# Side-chain replacements in a nanobody against N5-carboxyaminoimidazole ribonucleotide mutase

The starting design is a 123-residue nanobody that sits on a largely helical, acidic patch of its target, N5-carboxyaminoimidazole ribonucleotide mutase. All structures and binding changes here come from computer prediction, with nothing measured at the bench.

Target sequence: MQPLVGIIMGSTSDWETMKHACDILDELNVPYEKKVVSAHRTPDFMFEYAETARERGIKVIIAGAGGAAHLPGMTAAKTTLPVIGVPVQSKALNGMDSLLSIVQMPGGVPVATTSIGKAGAVNAGLLAAQILSAFDEDLARKLDERRENTKQTVLESSDQLV

Starting nanobody: QVQLVESGGGLVQAGGSLRLSCAASGRTDSIKGYGWFRQAPGKERESVAAITRYIGYTHYADSVKGRFTISRDNSKNTVYLQMNSLKPEDTAVYYCAARLTRRSAGEELYAYWGQGTQVTVSS

Backbone model:
């Protein structure tokens, strides 16, 4: 299957967070690729990844990074595909540095930024699928069903207060 | 300031295989991608295959898809063309080329060219 979503991260240490985006796309049967792409150590690789993504069939890029989290912004500078940024929790500042490095893009070069950590990776996967679902009615139905299942789980959850 | 040297050409029977190599030397840090081109007698030079330097994304002419494979080894500054299931119409001089832009479209984007290597496919 040719991938529709590219999931990139700055190092293997980001995988524990970013795998949650992969899990969402697996659940929804959305084809994706995953790759370590270092903004600071392999910038030419990063630029080429972003610049060729559209012709490779990628529709959405999810980029995760922690600390001086420059990967999402630098990727977005080299493509007009949607880039979703996931701030990975860092040791020194618990991900505040990650978040601010990603969300504070100048006007004209957007990165759609999610919350710090696991929830942000989950939401990046969902947002990528939601973008695709605008052009895919079967995926839209899967997302609606997923939302309905969540609603029913919550409505039933009071029974767990034992 | 980049020199390209092809090797691996020769005579082969139809249905056979050849592997072309192209070694780059000089200021190779500026290379963003490679291409293989060919020119048969009396015809214009045509693109055969292209590959990007870093991620290795490839493009092929329709006439060679499924039969030819381009690859590169950046540690050796070398690009290869594996040619399988060769046909007499594949007979041509094959040229290695290097480009300084990330876009691979258009022969004019290729700044450096090898001298070519002859491939002859007999029936």
């Amino acid at each position: 299957m040719q991938p529709l979503v590219g999931i990139i991260m700055g190092s293997t240490s980001d995988w524990e967070t970013m795998k949650h985006a992969c899990d969402i796309l697996d659940e929804l049967n959305v084809p994706y690729e995953k790759k370590v792409v270092s903004a600071h150590r392999t910038p030419d690789f990063m630029f080429e990844y972003a610049e060729t993504a559209r012709e490779r069939g990628i529709k959405v890029i999810i980029a995760g990074a922690g600390g001086a989290a420059h990967l999402p912004g630098m990727t977005a500078a080299k493509t007009t595909l949607p880039v979703i940024g996931v701030p990975v929790q860092s040791k020194a500042l618990n991900g505040m540095d990650s978040l601010l490095s990603i969300v504070q893009m100048p006007g004209g070069v957007p990165v759609a930024t999610t919350s710090i950590g696991k929830a942000g990776a989950v939401n990046a996967g969902l947002l990528a699928a939601q973008i695709l679902s605008a052009f895919d009615e079967d995926l839209a139905r899967k997302l609606d069903e997923r939302r309905e299942n969540t609603k029913q789980t919550v409505l039933e959850s009071s029974d767990q207060l034992v | 300031q980049v020199q390209l040297v092809e090797s691996g050409g020769g005579l082969v029977q139809a249905g056979g295989s050849l592997r072309l190599s192209c070694a780059a030397s000089g200021r190779t840090d500026s290379i963003k991608g490679y291409g293989w081109f060919r020119q048969a007698p009396g015809k214009e030079r045509e693109s055969v295959a292209a590959i990007t330097r870093y991620i290795g994304y490839t493009h092929y002419a329709d006439s060679v898809k499924g039969r030819f494979t381009i690859s590169r080894d950046n540690s050796k500054n070398t690009v290869y063309l594996q040619m399988n299931s060769l046909k007499p119409e594949d007979t041509a001089v094959y040229y290695c080329a290097a480009r300084l832009t990330r876009r691979s479209a258009g022969e004019e984007l290729y700044a450096y060219w090898g001298q070519g290597t002859q491939v002859t496919v007999s029936s």

Numbering runs sequentially along each chain, without an antibody scheme. The binder's CDR2 gathers around target E48, with Y54 and I55 lying against target F45 and Y57 reaching target E55 and R56. Binder K32 in CDR1 and R102 in CDR3 supply salt bridges. Each variant is compared with the reference, meaning the best design so far.

## T52->K

Binder T52, in CDR2, hydrogen bonds to target E48 and rests against it. With lysine there, the design is predicted to bind far worse. No reliable pose emerges, but the opposite charge probably cannot make up for losing a short, well-placed hydroxyl.

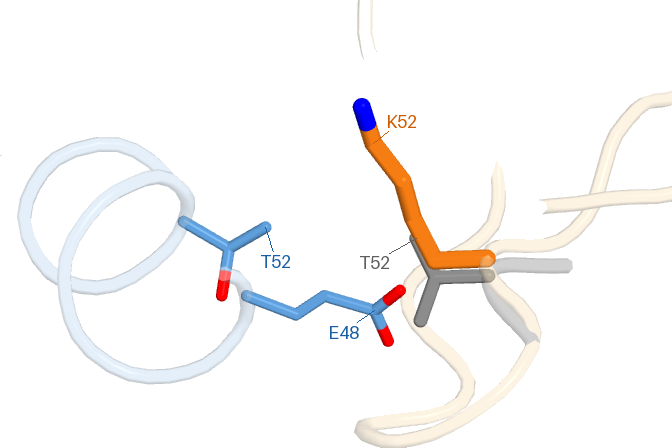
T52->K near target E48 and T52, with the old side chain gray, the new one orange and target residues blue. Dashes in these pictures mark polar contacts in a single prediction; the description keeps to bonds found in a majority of the models.

## R102->E

Binder R102 forms salt bridges with target D44 and E51 and leans on F47 and E51. Glutamate is predicted to diminish binding. Its placement is uncertain, though a carboxylate would plausibly be repelled by the acids that arginine pairs with.

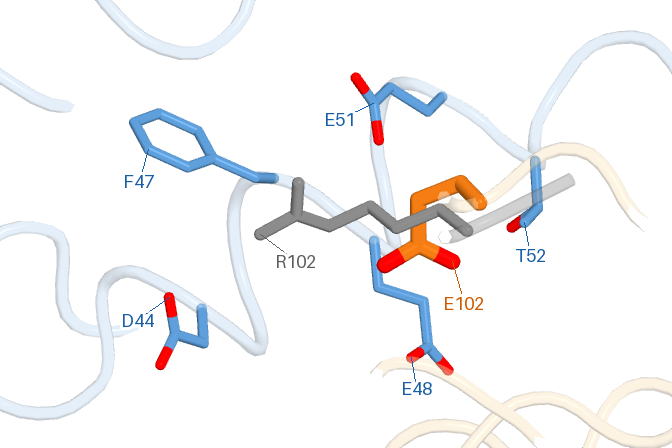
R102->E beside target D44, F47, E48 and E51.

## T52->I

Isoleucine keeps the branched shape of binder T52 but lacks the hydroxyl that bonds to target E48. This variant is far inferior by the score and has no dependable pose. The missing hydrogen bond, the extra bulk or both may be responsible.

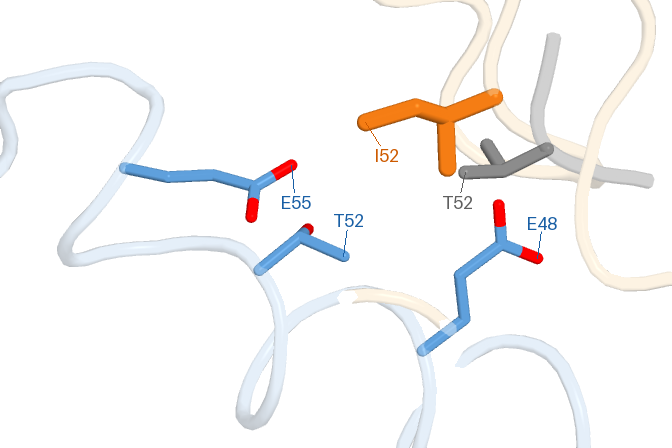
T52->I with target E48, T52 and E55.

## R53->P

Binder R53, in CDR2, hydrogen bonds to target E48 through its backbone. Proline is predicted to be deleterious. The model cannot settle on a pose, but proline has no amide hydrogen to donate and may also distort the loop.

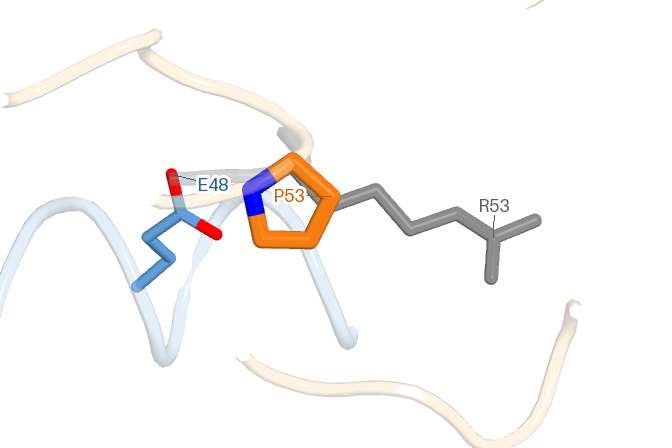
R53->P next to target E48.

## Y54->L

Binder Y54 hydrogen bonds to target D44, lies against D44, F45 and E48, and makes a backbone hydrogen bond to E48. The leucine variant is predicted to bind better and becomes the reference.

L54 gives up the hydrogen bond to D44 but keeps the backbone bond and the packing on D44 and F45. Elsewhere, binder I55 gains target K35, Y57 gains Y49, and S104 makes a backbone bond to E55. Meanwhile, binder R53 loses its bond to target E48, I55 leaves R56, and Y57 loses its bond to the E55 backbone. The smaller hydrophobic side chain may let the loops settle more favorably.

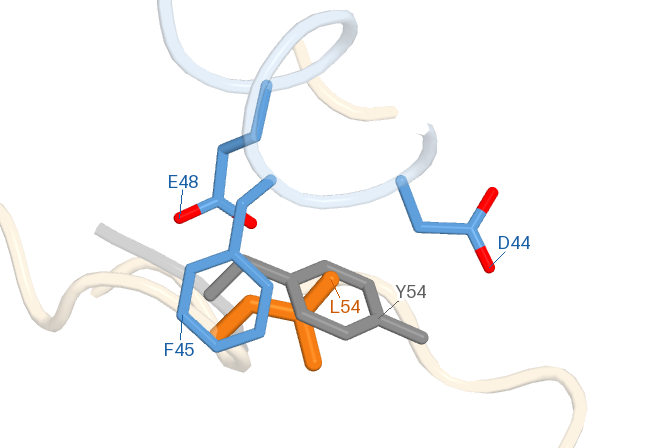
Y54->L against target D44, F45 and E48.

## I55->L and R102->N

Binder I55 touches target K35, F45, E48 and Y49, with a backbone bond to E48. Binder R102 now lies along target F47, E48 and E51, forming a salt bridge with E51. Together, the replacements are predicted to boost binding, and both are carried forward.

L55 has the same partners as isoleucine. N102 trades the salt bridge for a hydrogen bond to target E51 and contacts E48, E51 and T52. A neutral amide evidently can serve here, although neither replacement can be credited alone.

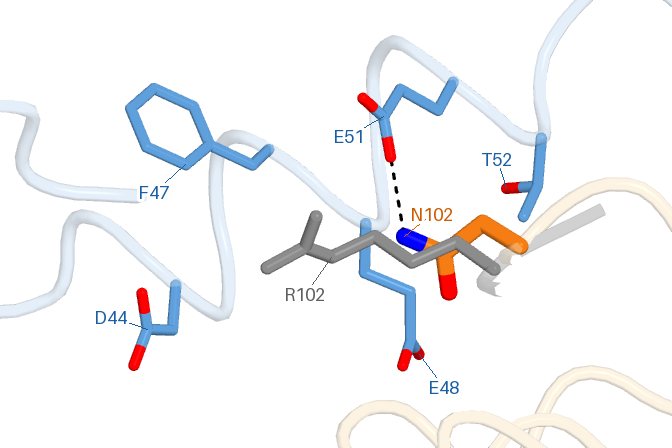
R102->N among target D44, F47, E48, E51 and T52.

## L55->F and Y57->E

Binder L55 sits among target K35, F45, E48 and Y49, while its CDR2 neighbor Y57 rests on Y49 and R56. This pair is predicted to bind far more weakly, with no trustworthy pose. Phenylalanine may crowd the site, or glutamate may be a poor substitute for a ring; the effects cannot be separated.

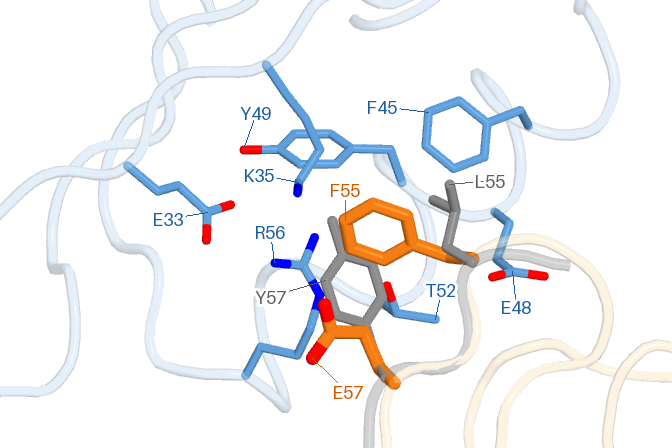
L55->F and Y57->E near target K35, F45, E48, Y49 and R56.

## T52->Y and Y57->K

Binder T52 still bonds to target E48, and Y57 covers target Y49 and R56. Replacing both is predicted to be strongly deleterious. The pose is unresolved, but tyrosine could be too long at position 52, and lysine would put a positive charge near target R56. Either could contribute.

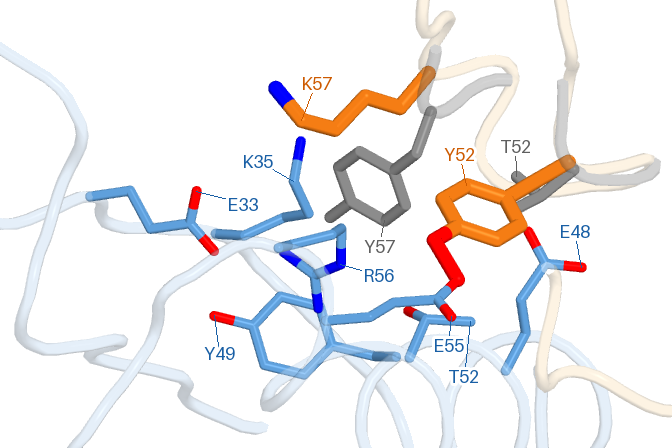
T52->Y and Y57->K with target E48, Y49, E55 and R56.

## T52->F

Here phenylalanine alone replaces binder T52, the hydrogen-bond partner of target E48. The variant is inferior by the score.

F52 spreads over target E48, T52, E55 and R56 but cannot make that bond. Binder R53 regains its backbone bond to target E48, and H59 reaches E55. However, binder L55 loses its packing on target K35 and E48, and N102 its packing on E48. The ring seems to win new contacts by displacing more useful ones.

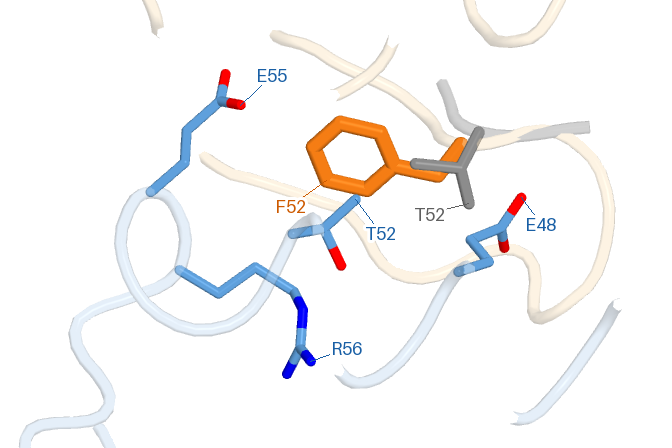
T52->F across target E48, T52, E55 and R56.

## A105->K

Binder A105, in CDR3, only grazes target E55. The lysine variant is predicted to bind more tightly and takes over as the reference. K105 hydrogen bonds to the backbone of E55, so its longer reach likely adds an anchor. Positive charge may also suit this acidic area, although no salt bridge appears.

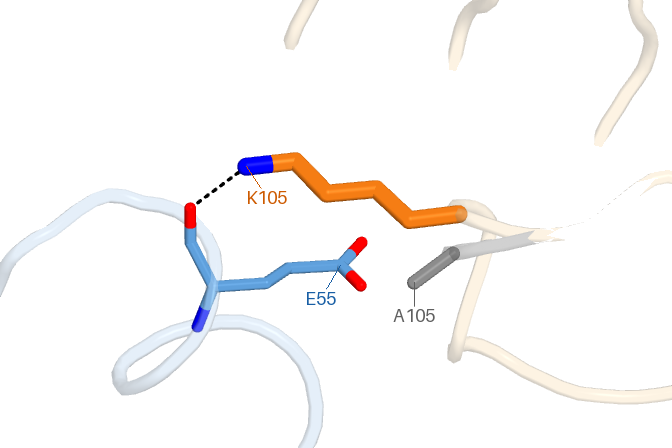
A105->K beside target E55.

## R103->T

Binder R103, also in CDR3, makes marginal contact with target E55. Threonine is predicted to be neutral, so arginine stays. T103 just brushes target E51 and E55, and binder N102 loses contact with target T52. Position 103 appears to contribute little directly.

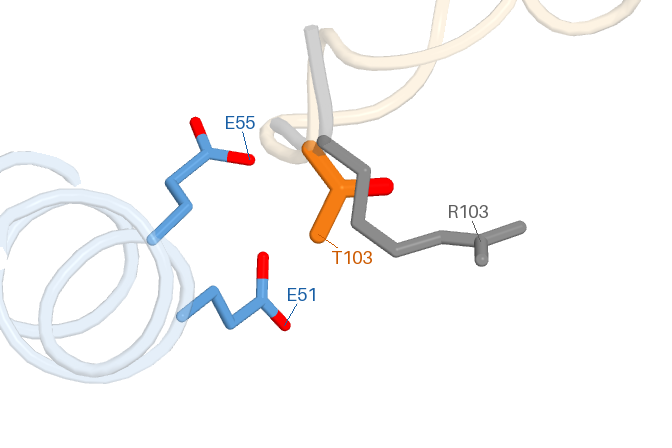
R103->T near target E51 and E55.

## Y57->N

Binder Y57 lies against target Y49 and R56. With asparagine, the design is predicted to bind much worse. N57 still touches R56 but no longer reaches Y49, which suggests that the ring's broad surface across both residues matters.

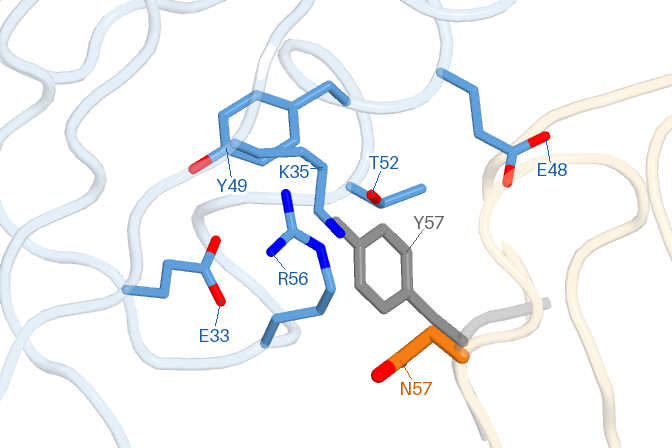
Y57->N with target Y49, R56 and their neighbors.

## R53->L and Y57->N

Binder R53 now hardly meets target E48, while Y57 spans target Y49 and R56. The combination is predicted to diminish binding sharply and yields no credible pose. Y57->N already causes a large drop alone, so this says little about leucine beyond its failure to compensate.

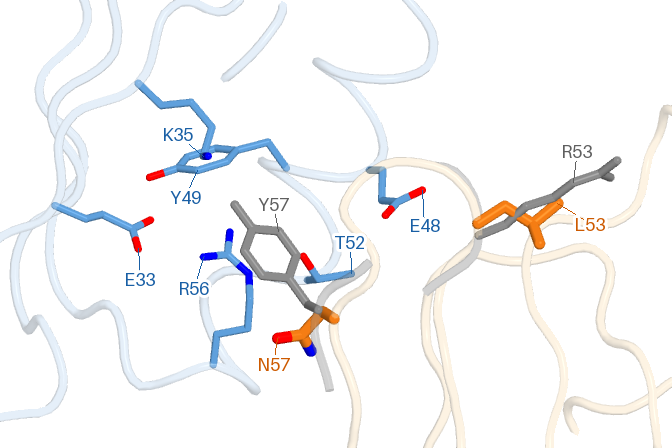
R53->L and Y57->N near target E48, Y49 and R56.

## R103->V and S104->T

Binder R103 skims target E55, while S104 hydrogen bonds to it through both backbone and side chain. The double replacement is predicted to bind more weakly. V103 remains peripheral, and T104 keeps the bonds and adds packing on E55, so the contacts do not explain the decline.

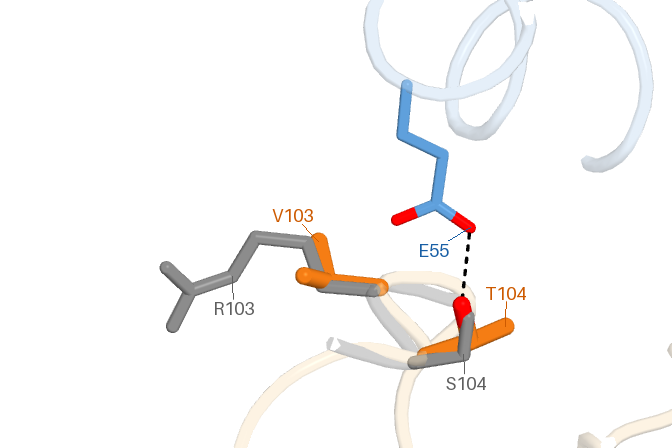
R103->V and S104->T beside target E55.

## N102->D

Binder N102 hydrogen bonds to target E51 and touches E48, E51 and T52. Aspartate is predicted to be deleterious. D102 still rests on E51 and T52, but loses the hydrogen bond and brings negative charge close to E48 and E51. The shape barely changes, so repulsion is a likely cause, consistent with R102->E.

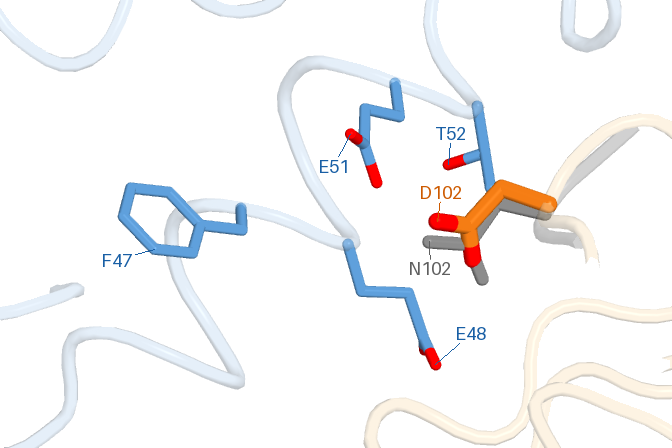
N102->D among target F47, E48, E51 and T52.

## L55->V

Binder L55 contacts target K35, F45, E48 and Y49. The valine variant is predicted to bind far more weakly. V55 keeps F45, E48 and the backbone bond but loses K35 and Y49. It is probably too short to span a site that both leucine and isoleucine fill.

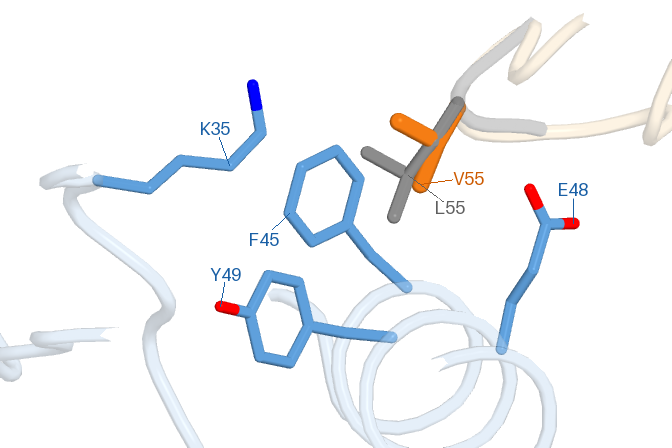
L55->V against target K35, F45, E48 and Y49.

## The resulting design and what the target wants

The best design overall carries Y54->L, I55->L, R102->N and A105->K. It is predicted to bind far better than the start, and its interface is modelled with confidence.

Final nanobody: QVQLVESGGGLVQAGGSLRLSCAASGRTDSIKGYGWFRQAPGKERESVAAITRLLGYTHYADSVKGRFTISRDNSKNTVYLQMNSLKPEDTAVYYCAARLTNRSKGEELYAYWGQGTQVTVSS

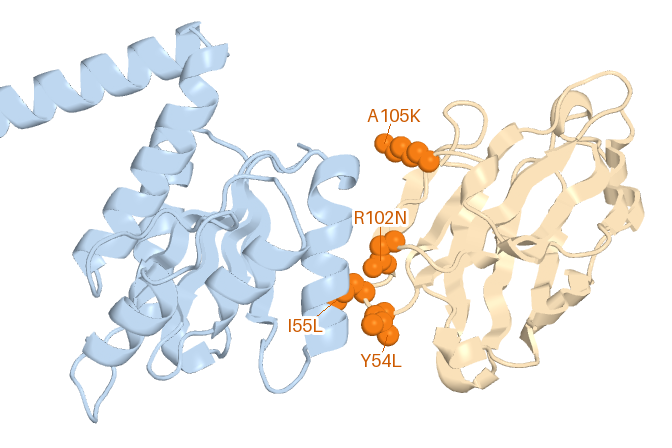
The whole final complex, with the target pale blue, the binder pale orange and side chains that differ from the start as orange spheres.

The predictions favor a CDR2 that surrounds target E48 with hydrogen bonds, from the hydroxyl of binder T52 and the backbone at positions 54 and 55. They also favor hydrophobic side chains of the right size: leucine at 54 against target F45, leucine at 55 reaching target K35 and Y49, and tyrosine at 57 across target Y49 and R56.

In CDR3, they favor hydrogen-bond donors, with binder N102 facing target E51, S104 engaging E55, and K105 reaching the E55 backbone. Position 103 tolerates threonine as well as arginine. The replacements to avoid, by these predictions, are larger residues at binder position 52, proline at 53, a shortened side chain at 55, loss of the ring at 57, and negative charge at 102.